Antibody substitutions against ribosomal protein uL13c

A glutamate near the C-terminus of the target, large ribosomal subunit protein uL13c from Pyropia yezoensis, has unusual company for a charged residue: our starting antibody Fv surrounds it with leucines and hydrogen-bonds to it through a loop backbone. All structures and binding effects here are computed, and only experiments could confirm them.

Target sequence: MNKTQSPSLNTNSHWYVIDAKNQTLGRISTHISNILRGKNKPSYTPYLDTGDYVIVINSAHVSVSGNKTNQKLYRRHSGQPGGLKVETFDQLQTRLPNRIIEKSVKGMLPKGPLGRKLFTKLKVYSGPIHPHVAQKPQEYIV

Starting Fv: VH: QVQLQESGPGLVKPSQTLSLTCSFSGFSFTLKLQYLGWIRQPSGKGLEWLAHINVYDDKDYNPSLKSRLTISKDTSKNQVSLKITSVTAADTAVYFCAHATRLIPGIAYWGQGTLVTVSS VL: DIQMTQSTSSLSASVGDRVTITCRASQSISGGLNWYQQKPGKAVKLLIYYTSNLQSGVPSRFSGSGSGTDYTLTISSLQQEDFATYFCQQAGTDVWTFGQGTKLEIK

The two are predicted to dock like this:
Amino acid sequence: MNKTQSPSLNTNSHWYVIDAKNQTLGRISTHISNILRGKNKPSYTPYLDTGDYVIVINSAHVSVSGNKTNQKLYRRHSGQPGGLKVETFDQLQTRLPNRIIEKSVKGMLPKGPLGRKLFTKLKVYSGPIHPHVAQKPQEYIV
Amino acid sequence: QVQLQESGPGLVKPSQTLSLTCSFSGFSFTLKLQYLGWIRQPSGKGLEWLAHINVYDDKDYNPSLKSRLTISKDTSKNQVSLKITSVTAADTAVYFCAHATRLIPGIAYWGQGTLVTVSS
Amino acid sequence: DIQMTQSTSSLSASVGDRVTITCRASQSISGGLNWYQQKPGKAVKLLIYYTSNLQSGVPSRFSGSGSGTDYTLTISSLQQEDFATYFCQQAGTDVWTFGQGTKLEIK
Repeated sequence: MNKTQSPSLNTNSHWYVIDAKNQTLGRISTHISNILRGKNKPSYTPYLDTGDYVIVINSAHVSVSGNKTNQKLYRRHSGQPGGLKVETFDQLQTRLPNRIIEKSVKGMLPKGPLGRKLFTKLKVYSGPIHPHVAQKPQEYIV
Repeated sequence: QVQLQESGPGLVKPSQTLSLTCSFSGFSFTLKLQYLGWIRQPSGKGLEWLAHINVYDDKDYNPSLKSRLTISKDTSKNQVSLKITSVTAADTAVYFCAHATRLIPGIAYWGQGTLVTVSS
Repeated sequence: DIQMTQSTSSLSASVGDRVTITCRASQSISGGLNWYQQKPGKAVKLLIYYTSNLQSGVPSRFSGSGSGTDYTLTISSLQQEDFATYFCQQAGTDVWTFGQGTKLEIK
């Protein structure tokens, strides 16, 4: 008889909205990662997806502490010799505003298949509107 | 029961400042995604959004009118106010207070409106 | 700014008719489109939010659809109380804009 009990998978995931406007990147990313991982729930277990969905709006307006606007660097590679590209926070936020929050949160999630699954529950939008109205999301207060 | 009540001067002379107040009740104004704002309608014409504000003083203004508009709030009195400077006859309208959210976009609650006439 | 155009300013119809009112945005608004009803002497009433979601207390004969720049409000079987002016409004940006309105009159 195999009676090993796993925590039940919660099929009633909640959806939260976080407004990134005038929020610091590190603080908001920590809250986002905790919600995605389900660390705020009593049913939390490190090996199962028991977390919720997070919608982030106004990603174009997220901030960092003063000196980091020009000092925090983002690197990418073009695929050609000498193709390493380096951008400041301000440059990347102008070019791809969603990427900043996505990269920060991805670095806080588990590596491997669970982390990739949790990352799919993050929905980032540069402006004030999102398409997930039918999910009846709740405001998350940072 | 959500209630929004506009209060205004009724009559204002050209070049003066128009001041409007909205008193609200029946909900808590505590969330970043809640907005209170102002919309106007000249007689026989369409609706024109003017401004809105949340509890954190995030403000947005109609760009064509922004230089003349100031929105503010007093949460201890459950009030939101709008000032329009240098008024002309074009500012004659019914002024509505409104409550909306960005969770489920739409202006679900409107006041009955207050008529303001700009006349010498 | 995103401009909203309701190309028909006035529309005549009879009770029982199916009525469609259109609204066009000058650029894509990603479904952030709301519909309102206004009757003389009455408060403005939200009918439809985010393209197709029916506000609580609104009869099921009202529906909305659309995407990108083109949106419609449909009344499947017009009732006497539905004669009013209808406005679309975009809320897909921090700047909100209304269409000019479509007045629905008894034929």

The prefixes H: and L: mark the binder's heavy and light chains, and unprefixed residues belong to the target. Numbering is sequential along each chain.

That glutamate is Glu139. It meets H:Leu31, H:Leu33 and H:Leu103 and bonds to the backbone of H:Lys32 and H:Leu33. Elsewhere, CDR-H3 and light-chain tyrosines lie along the stretch from Pro128 to Val133. Each mutant is made from and compared with the template, the best design so far.

1. Problem: What does L:p.Asp94Phe do in CDR-L3? Solution: Predicted affinity falls, so the template stays. The aspartate only grazes Lys21 and Pro128, whereas phenylalanine rests against Lys21, Asn58 and His61. The added contact may not repay the loss of a negative charge near the target's lysine.

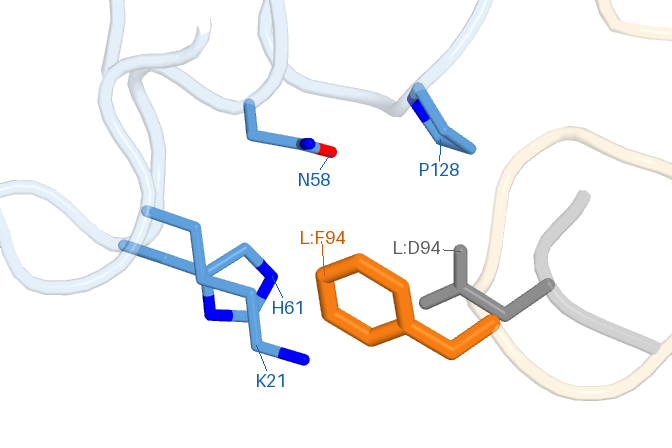
L:p.Asp94Phe, with the old side chain gray, the new one orange, and target residues Lys21, Asn58, His61 and Pro128 blue. Only one of the repeated predictions is pictured each time, with dashes for its possible hydrogen bonds; some don't hold up in repeat predictions, and the text doesn't count them.

2. Problem: How does H:p.Lys32Ile fare in CDR-H1? Solution: This mutant is expected to be a much weaker binder. The lysine lies against Asp19 and hydrogen-bonds to the backbone of Lys21, while its own backbone bonds to Glu139. With isoleucine, no reliable binding arrangement emerges, plausibly because it lacks both the reach and the charged tip.

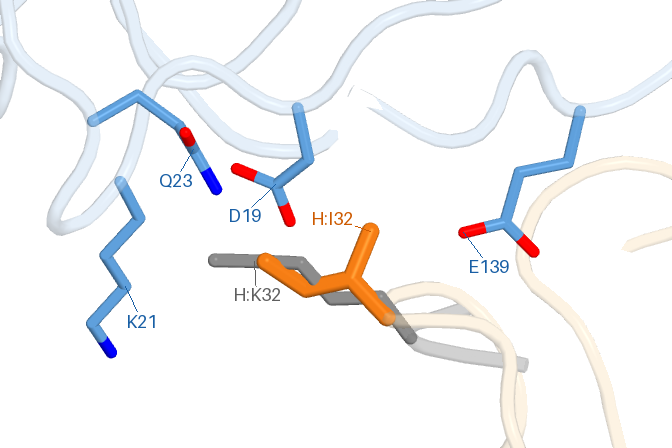
H:p.Lys32Ile beside Asp19, Lys21, Gln23 and Glu139.

3. Problem: Back in CDR-L3, what follows from L:p.Asp94Arg? Solution: Predicted affinity falls sharply. Aspartate sits at the edge of Lys21 and Pro128, but the arginine mutant cannot be placed on the target with confidence. Repulsion from Lys21 would explain why reversing the charge costs more than removing it.

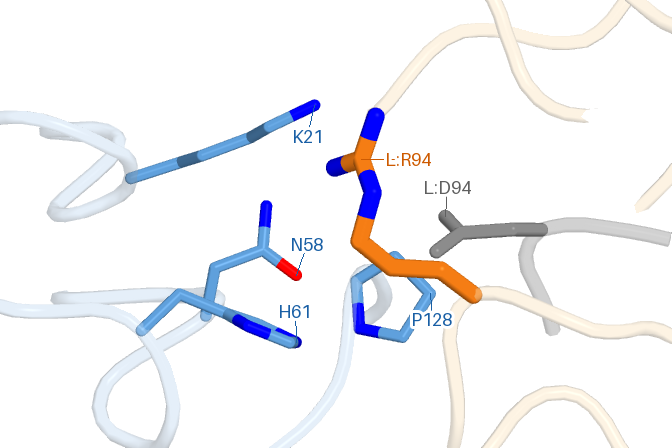
L:p.Asp94Arg with Lys21, Asn58, His61 and Pro128.

4. Problem: What would you expect of H:p.Pro105Gly in CDR-H3? Solution: Predicted affinity rises, and this mutant becomes the template. Proline leans on Val133, while glycine makes no lasting contact with the target, so the contacts do not explain the gain. Perhaps a freer backbone lets the loop settle more comfortably.

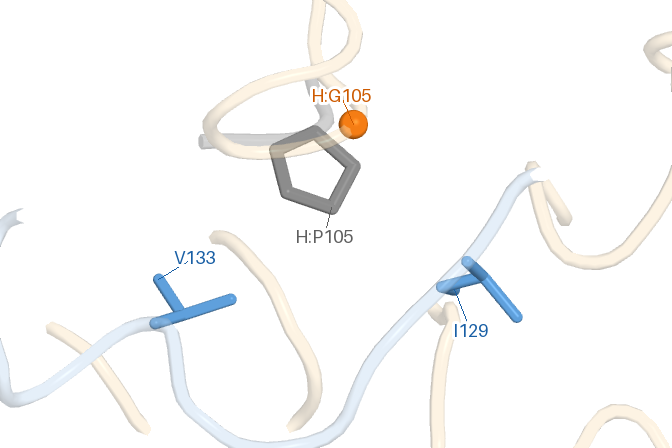
H:p.Pro105Gly near Ile129 and Val133.

5. Problem: What comes of exchanging aromatic rings in CDR-L2 with L:p.Tyr50Trp? Solution: The substitution is computed to be strongly unfavorable. Tyrosine spans Ile129, His130, Pro131 and Val133 in the template, but tryptophan keeps only Ile129 and Val133. The larger ring apparently follows this stretch of the target less closely.

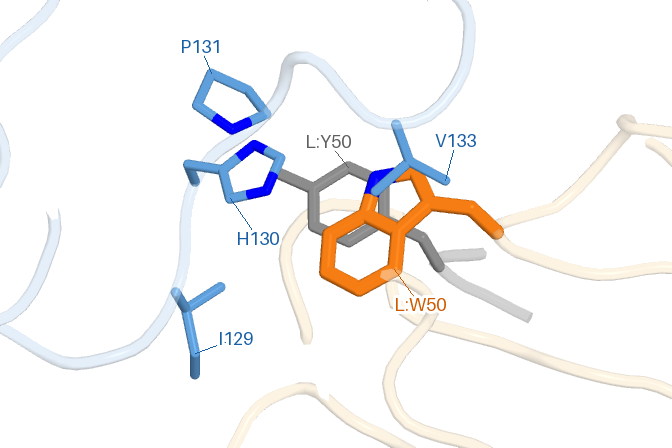
L:p.Tyr50Trp alongside Ile129, His130, Pro131 and Val133.

6. Problem: How does the design respond to H:p.Leu31Asn in CDR-H1? Solution: The change is expected to hurt considerably. Leucine touches Glu139 and Ile141, whereas asparagine hydrogen-bonds to Glu139 and lets go of Ile141. Although H:Arg102 picks up Ile57, H:Leu33 loses its backbone bond to Glu139. The new polar contact seems a poor trade for leucine's fit.

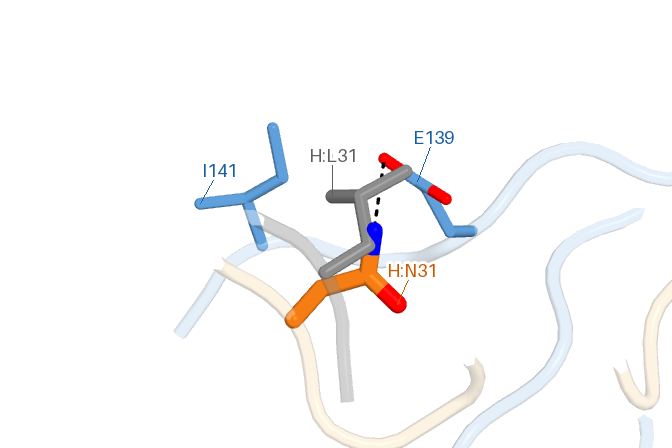
H:p.Leu31Asn with Glu139 and Ile141.

7. Problem: Further along that loop, what is the effect of H:p.Leu33Tyr? Solution: Predicted affinity drops steeply. Leucine nestles among Val17, Asp19 and Glu139, with its backbone bonded to the glutamate. The tyrosine mutant yields no trustworthy model of the complex, which suggests that a long, rigid ring does not fit this space.

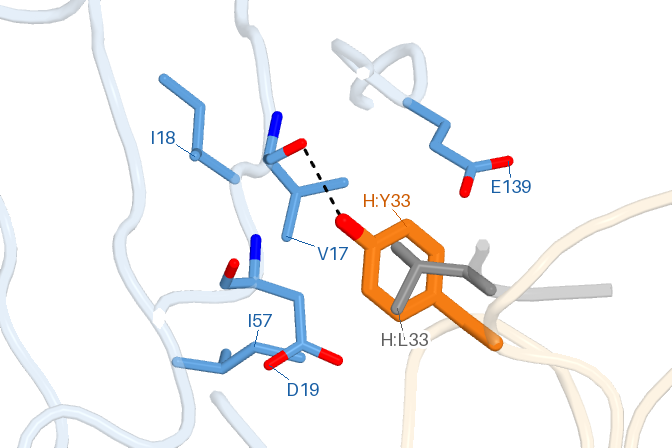
H:p.Leu33Tyr among Val17, Ile18, Asp19, Ile57 and Glu139.

8. Problem: What happens when one isomer replaces another, as in H:p.Leu31Ile? Solution: A far weaker binder is expected. Leucine's contacts with Glu139 and Ile141 give way to an uncertain placement of the antibody. Isoleucine is similarly hydrophobic but branches nearer the backbone. Taken with the asparagine result, this implies that CDR-H1 depends on leucine's shape as well as its nonpolar character.

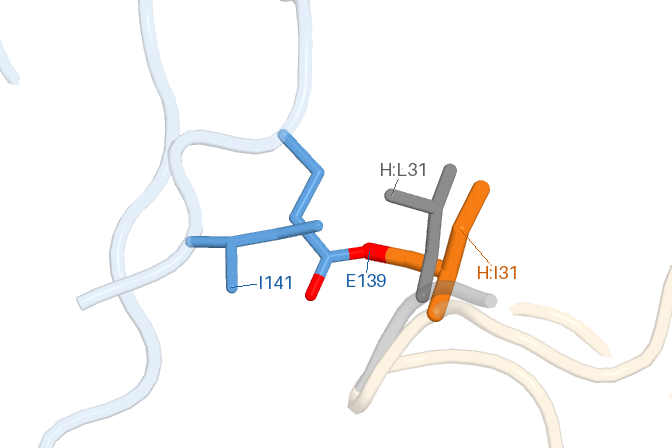
H:p.Leu31Ile next to Glu139 and Ile141.

9. Problem: Where does H:p.Arg102Tyr in CDR-H3 lead? Solution: It is computed to be highly unfavorable. Either side chain rests on Pro128, and H:Leu33 even gains Ile57, so the contacts leave the loss unexplained. Arginine's charge or flexibility may matter.

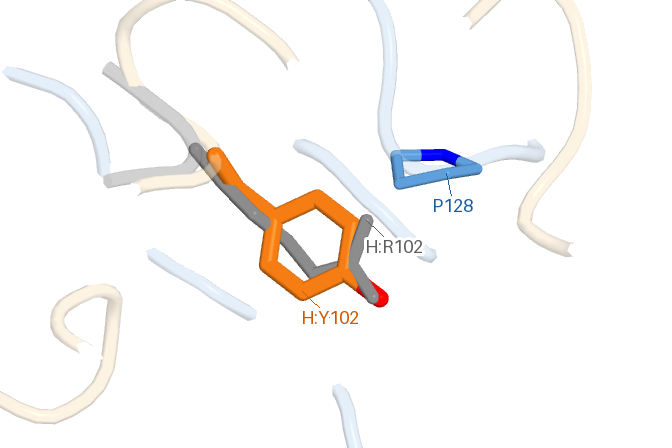
H:p.Arg102Tyr beside Pro128.

10. Problem: What if a CDR-L3 side chain is removed by L:p.Asp94Gly? Solution: Predicted affinity falls. The light touch on Lys21 and Pro128 disappears, and the antibody shifts. H:Lys32 gains Ile141 but leaves Asp19 and the Lys21 backbone, and H:Leu31 loses Ile141. Meanwhile, H:Arg102 reaches Ile57 and bonds through its backbone to H130's position in the target loop. Each replacement of L:Asp94 removes a negative charge near Lys21, a plausible common cause of their poorer predictions.

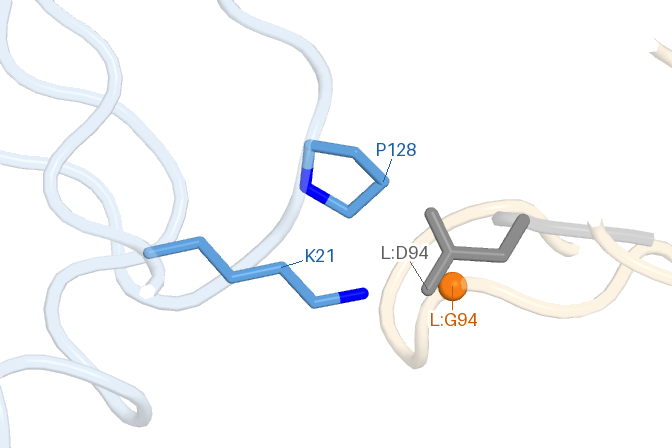
L:p.Asp94Gly near Lys21 and Pro128.

11. Problem: How would you judge H:p.Leu103Lys in CDR-H3? Solution: It is expected to hurt badly. Leucine covers Val17, Gln138 and Glu139, whereas the lysine mutant finds no convincing bound position. Although lysine could in principle pair with the glutamate, burying its charge beside Val17 probably costs too much.

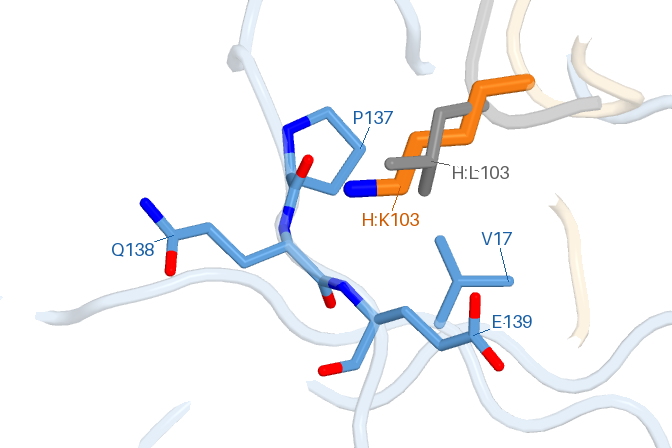
H:p.Leu103Lys laid onto the template's pose, with Val17, Pro137, Gln138 and Glu139.

12. Problem: What does L:p.Tyr50Asp bring to CDR-L2? Solution: Predicted affinity falls a long way. Tyrosine lies across Ile129, His130, Pro131 and Val133, and with aspartate the complex is no longer modelled reliably. Since a small acid and a larger ring both fare poorly, this mostly nonpolar patch seems to suit a ring of tyrosine's size.

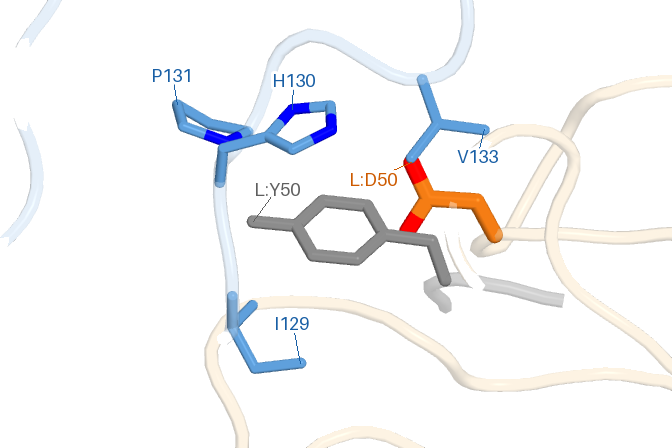
L:p.Tyr50Asp with Ile129, His130, Pro131 and Val133.

13. Problem: What is your prediction for L:p.Trp96Tyr in CDR-L3? Solution: The mutant is expected to be a stronger binder, and it becomes the template, retaining H:Gly105. Neither ring touches the target consistently here. However, H:Leu33 gains Ile57, while H:Leu103 meets Pro137 and hydrogen-bonds through its backbone to His130. The benefit looks indirect, with the smaller ring perhaps giving the heavy-chain loops room to adjust.

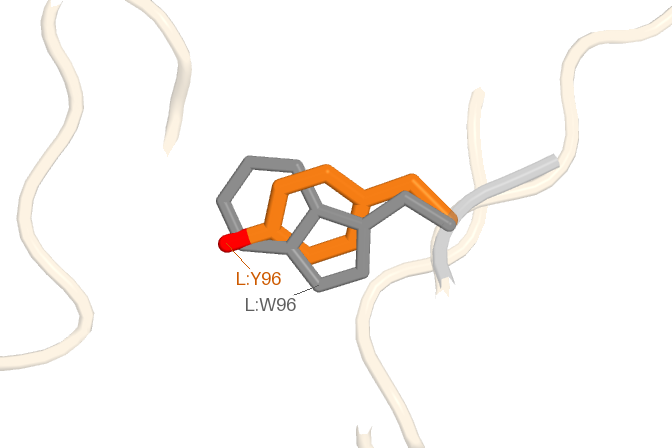
L:p.Trp96Tyr, with no target residue close enough to be drawn.

14. Problem: Returning to CDR-H1, how does H:p.Leu33Lys compare? Solution: The substitution is computed to be very unfavorable. Leucine now contacts Val17, Asp19, Ile57 and Glu139 and keeps its backbone bond to Glu139. With lysine, the binding geometry is unresolved despite the nearby acids. Together with the tyrosine result, this points to a preference for a compact, nonpolar side chain.

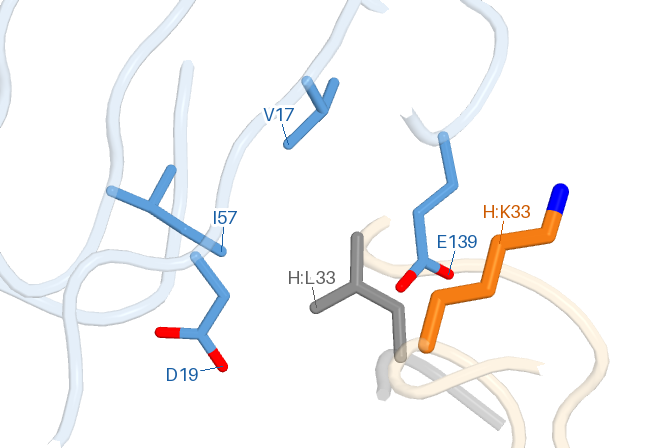
H:p.Leu33Lys laid onto the template's pose, with Val17, Asp19, Ile57 and Glu139.

15. Problem: What results from H:p.Ile104Glu in CDR-H3? Solution: Predicted affinity rises, and the substitution joins the template. Isoleucine only brushes Val133 and Pro137, whereas glutamate settles against Val133. H:Arg102 gains Ile57 and a backbone hydrogen bond to His130, and framework residue L:Tyr49 reaches Pro131. In exchange, H:Leu31 loses Ile141, and H:Lys32 gives up its packing and salt bridge with Asp19. Glutamate's unbranched stem may fit better while leaving its charge in water.

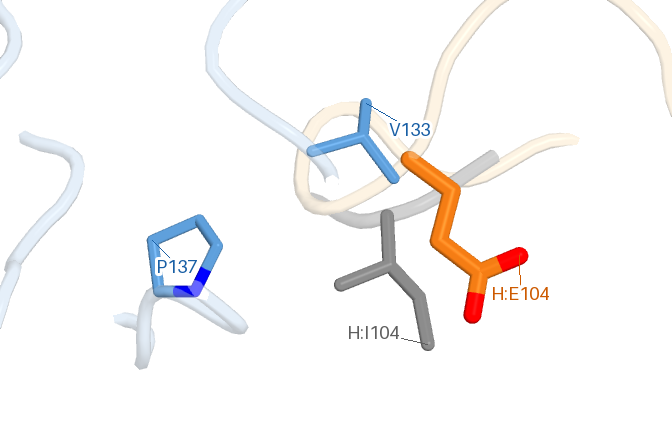
H:p.Ile104Glu beside Val133 and Pro137.

The best design of the series carries H:p.Pro105Gly + L:p.Trp96Tyr + H:p.Ile104Glu and is expected to be a much stronger binder than the start. Its interface is modelled with confidence and includes salt bridges from H:Asp60 and L:Asp94 to Lys21, as well as contact between L:Tyr96 and Pro128.

Final Fv: VH: QVQLQESGPGLVKPSQTLSLTCSFSGFSFTLKLQYLGWIRQPSGKGLEWLAHINVYDDKDYNPSLKSRLTISKDTSKNQVSLKITSVTAADTAVYFCAHATRLEGGIAYWGQGTLVTVSS VL: DIQMTQSTSSLSASVGDRVTITCRASQSISGGLNWYQQKPGKAVKLLIYYTSNLQSGVPSRFSGSGSGTDYTLTISSLQQEDFATYFCQQAGTDVYTFGQGTKLEIK

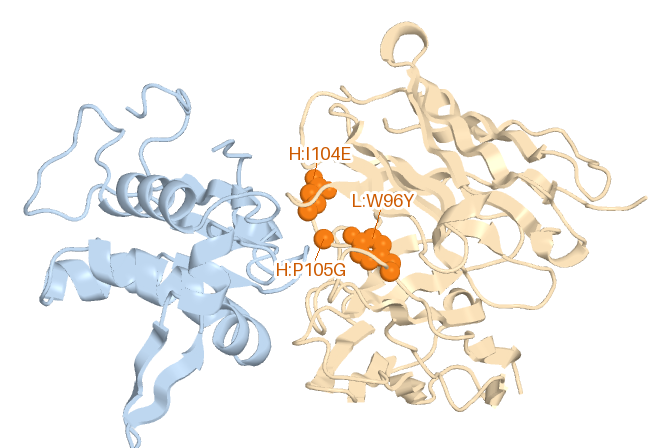
The whole final complex, with the target pale blue, the binder pale orange, and side chains that differ from the start as orange spheres.

What, then, does this target want? Around Val17 and Glu139, the predictions favor leucines at H:31, H:33 and H:103, with lysine at H:32 and the CDR-H1 backbone bonded to the glutamate. From Pro128 to Val133, they favor arginine at H:102, glutamate at H:104 and tyrosine at L:50, and near Lys21 they prefer aspartate at L:94. Glycine at H:105 and tyrosine at L:96 are also favored, probably because they help other residues fit.

The predictions argue against putting lysine in place of the leucines facing Val17, adding bulk at H:33 or L:50, altering leucine's shape or polarity at H:31, placing an acid at L:50, and giving up the charged side chains at H:32, H:102 or L:94.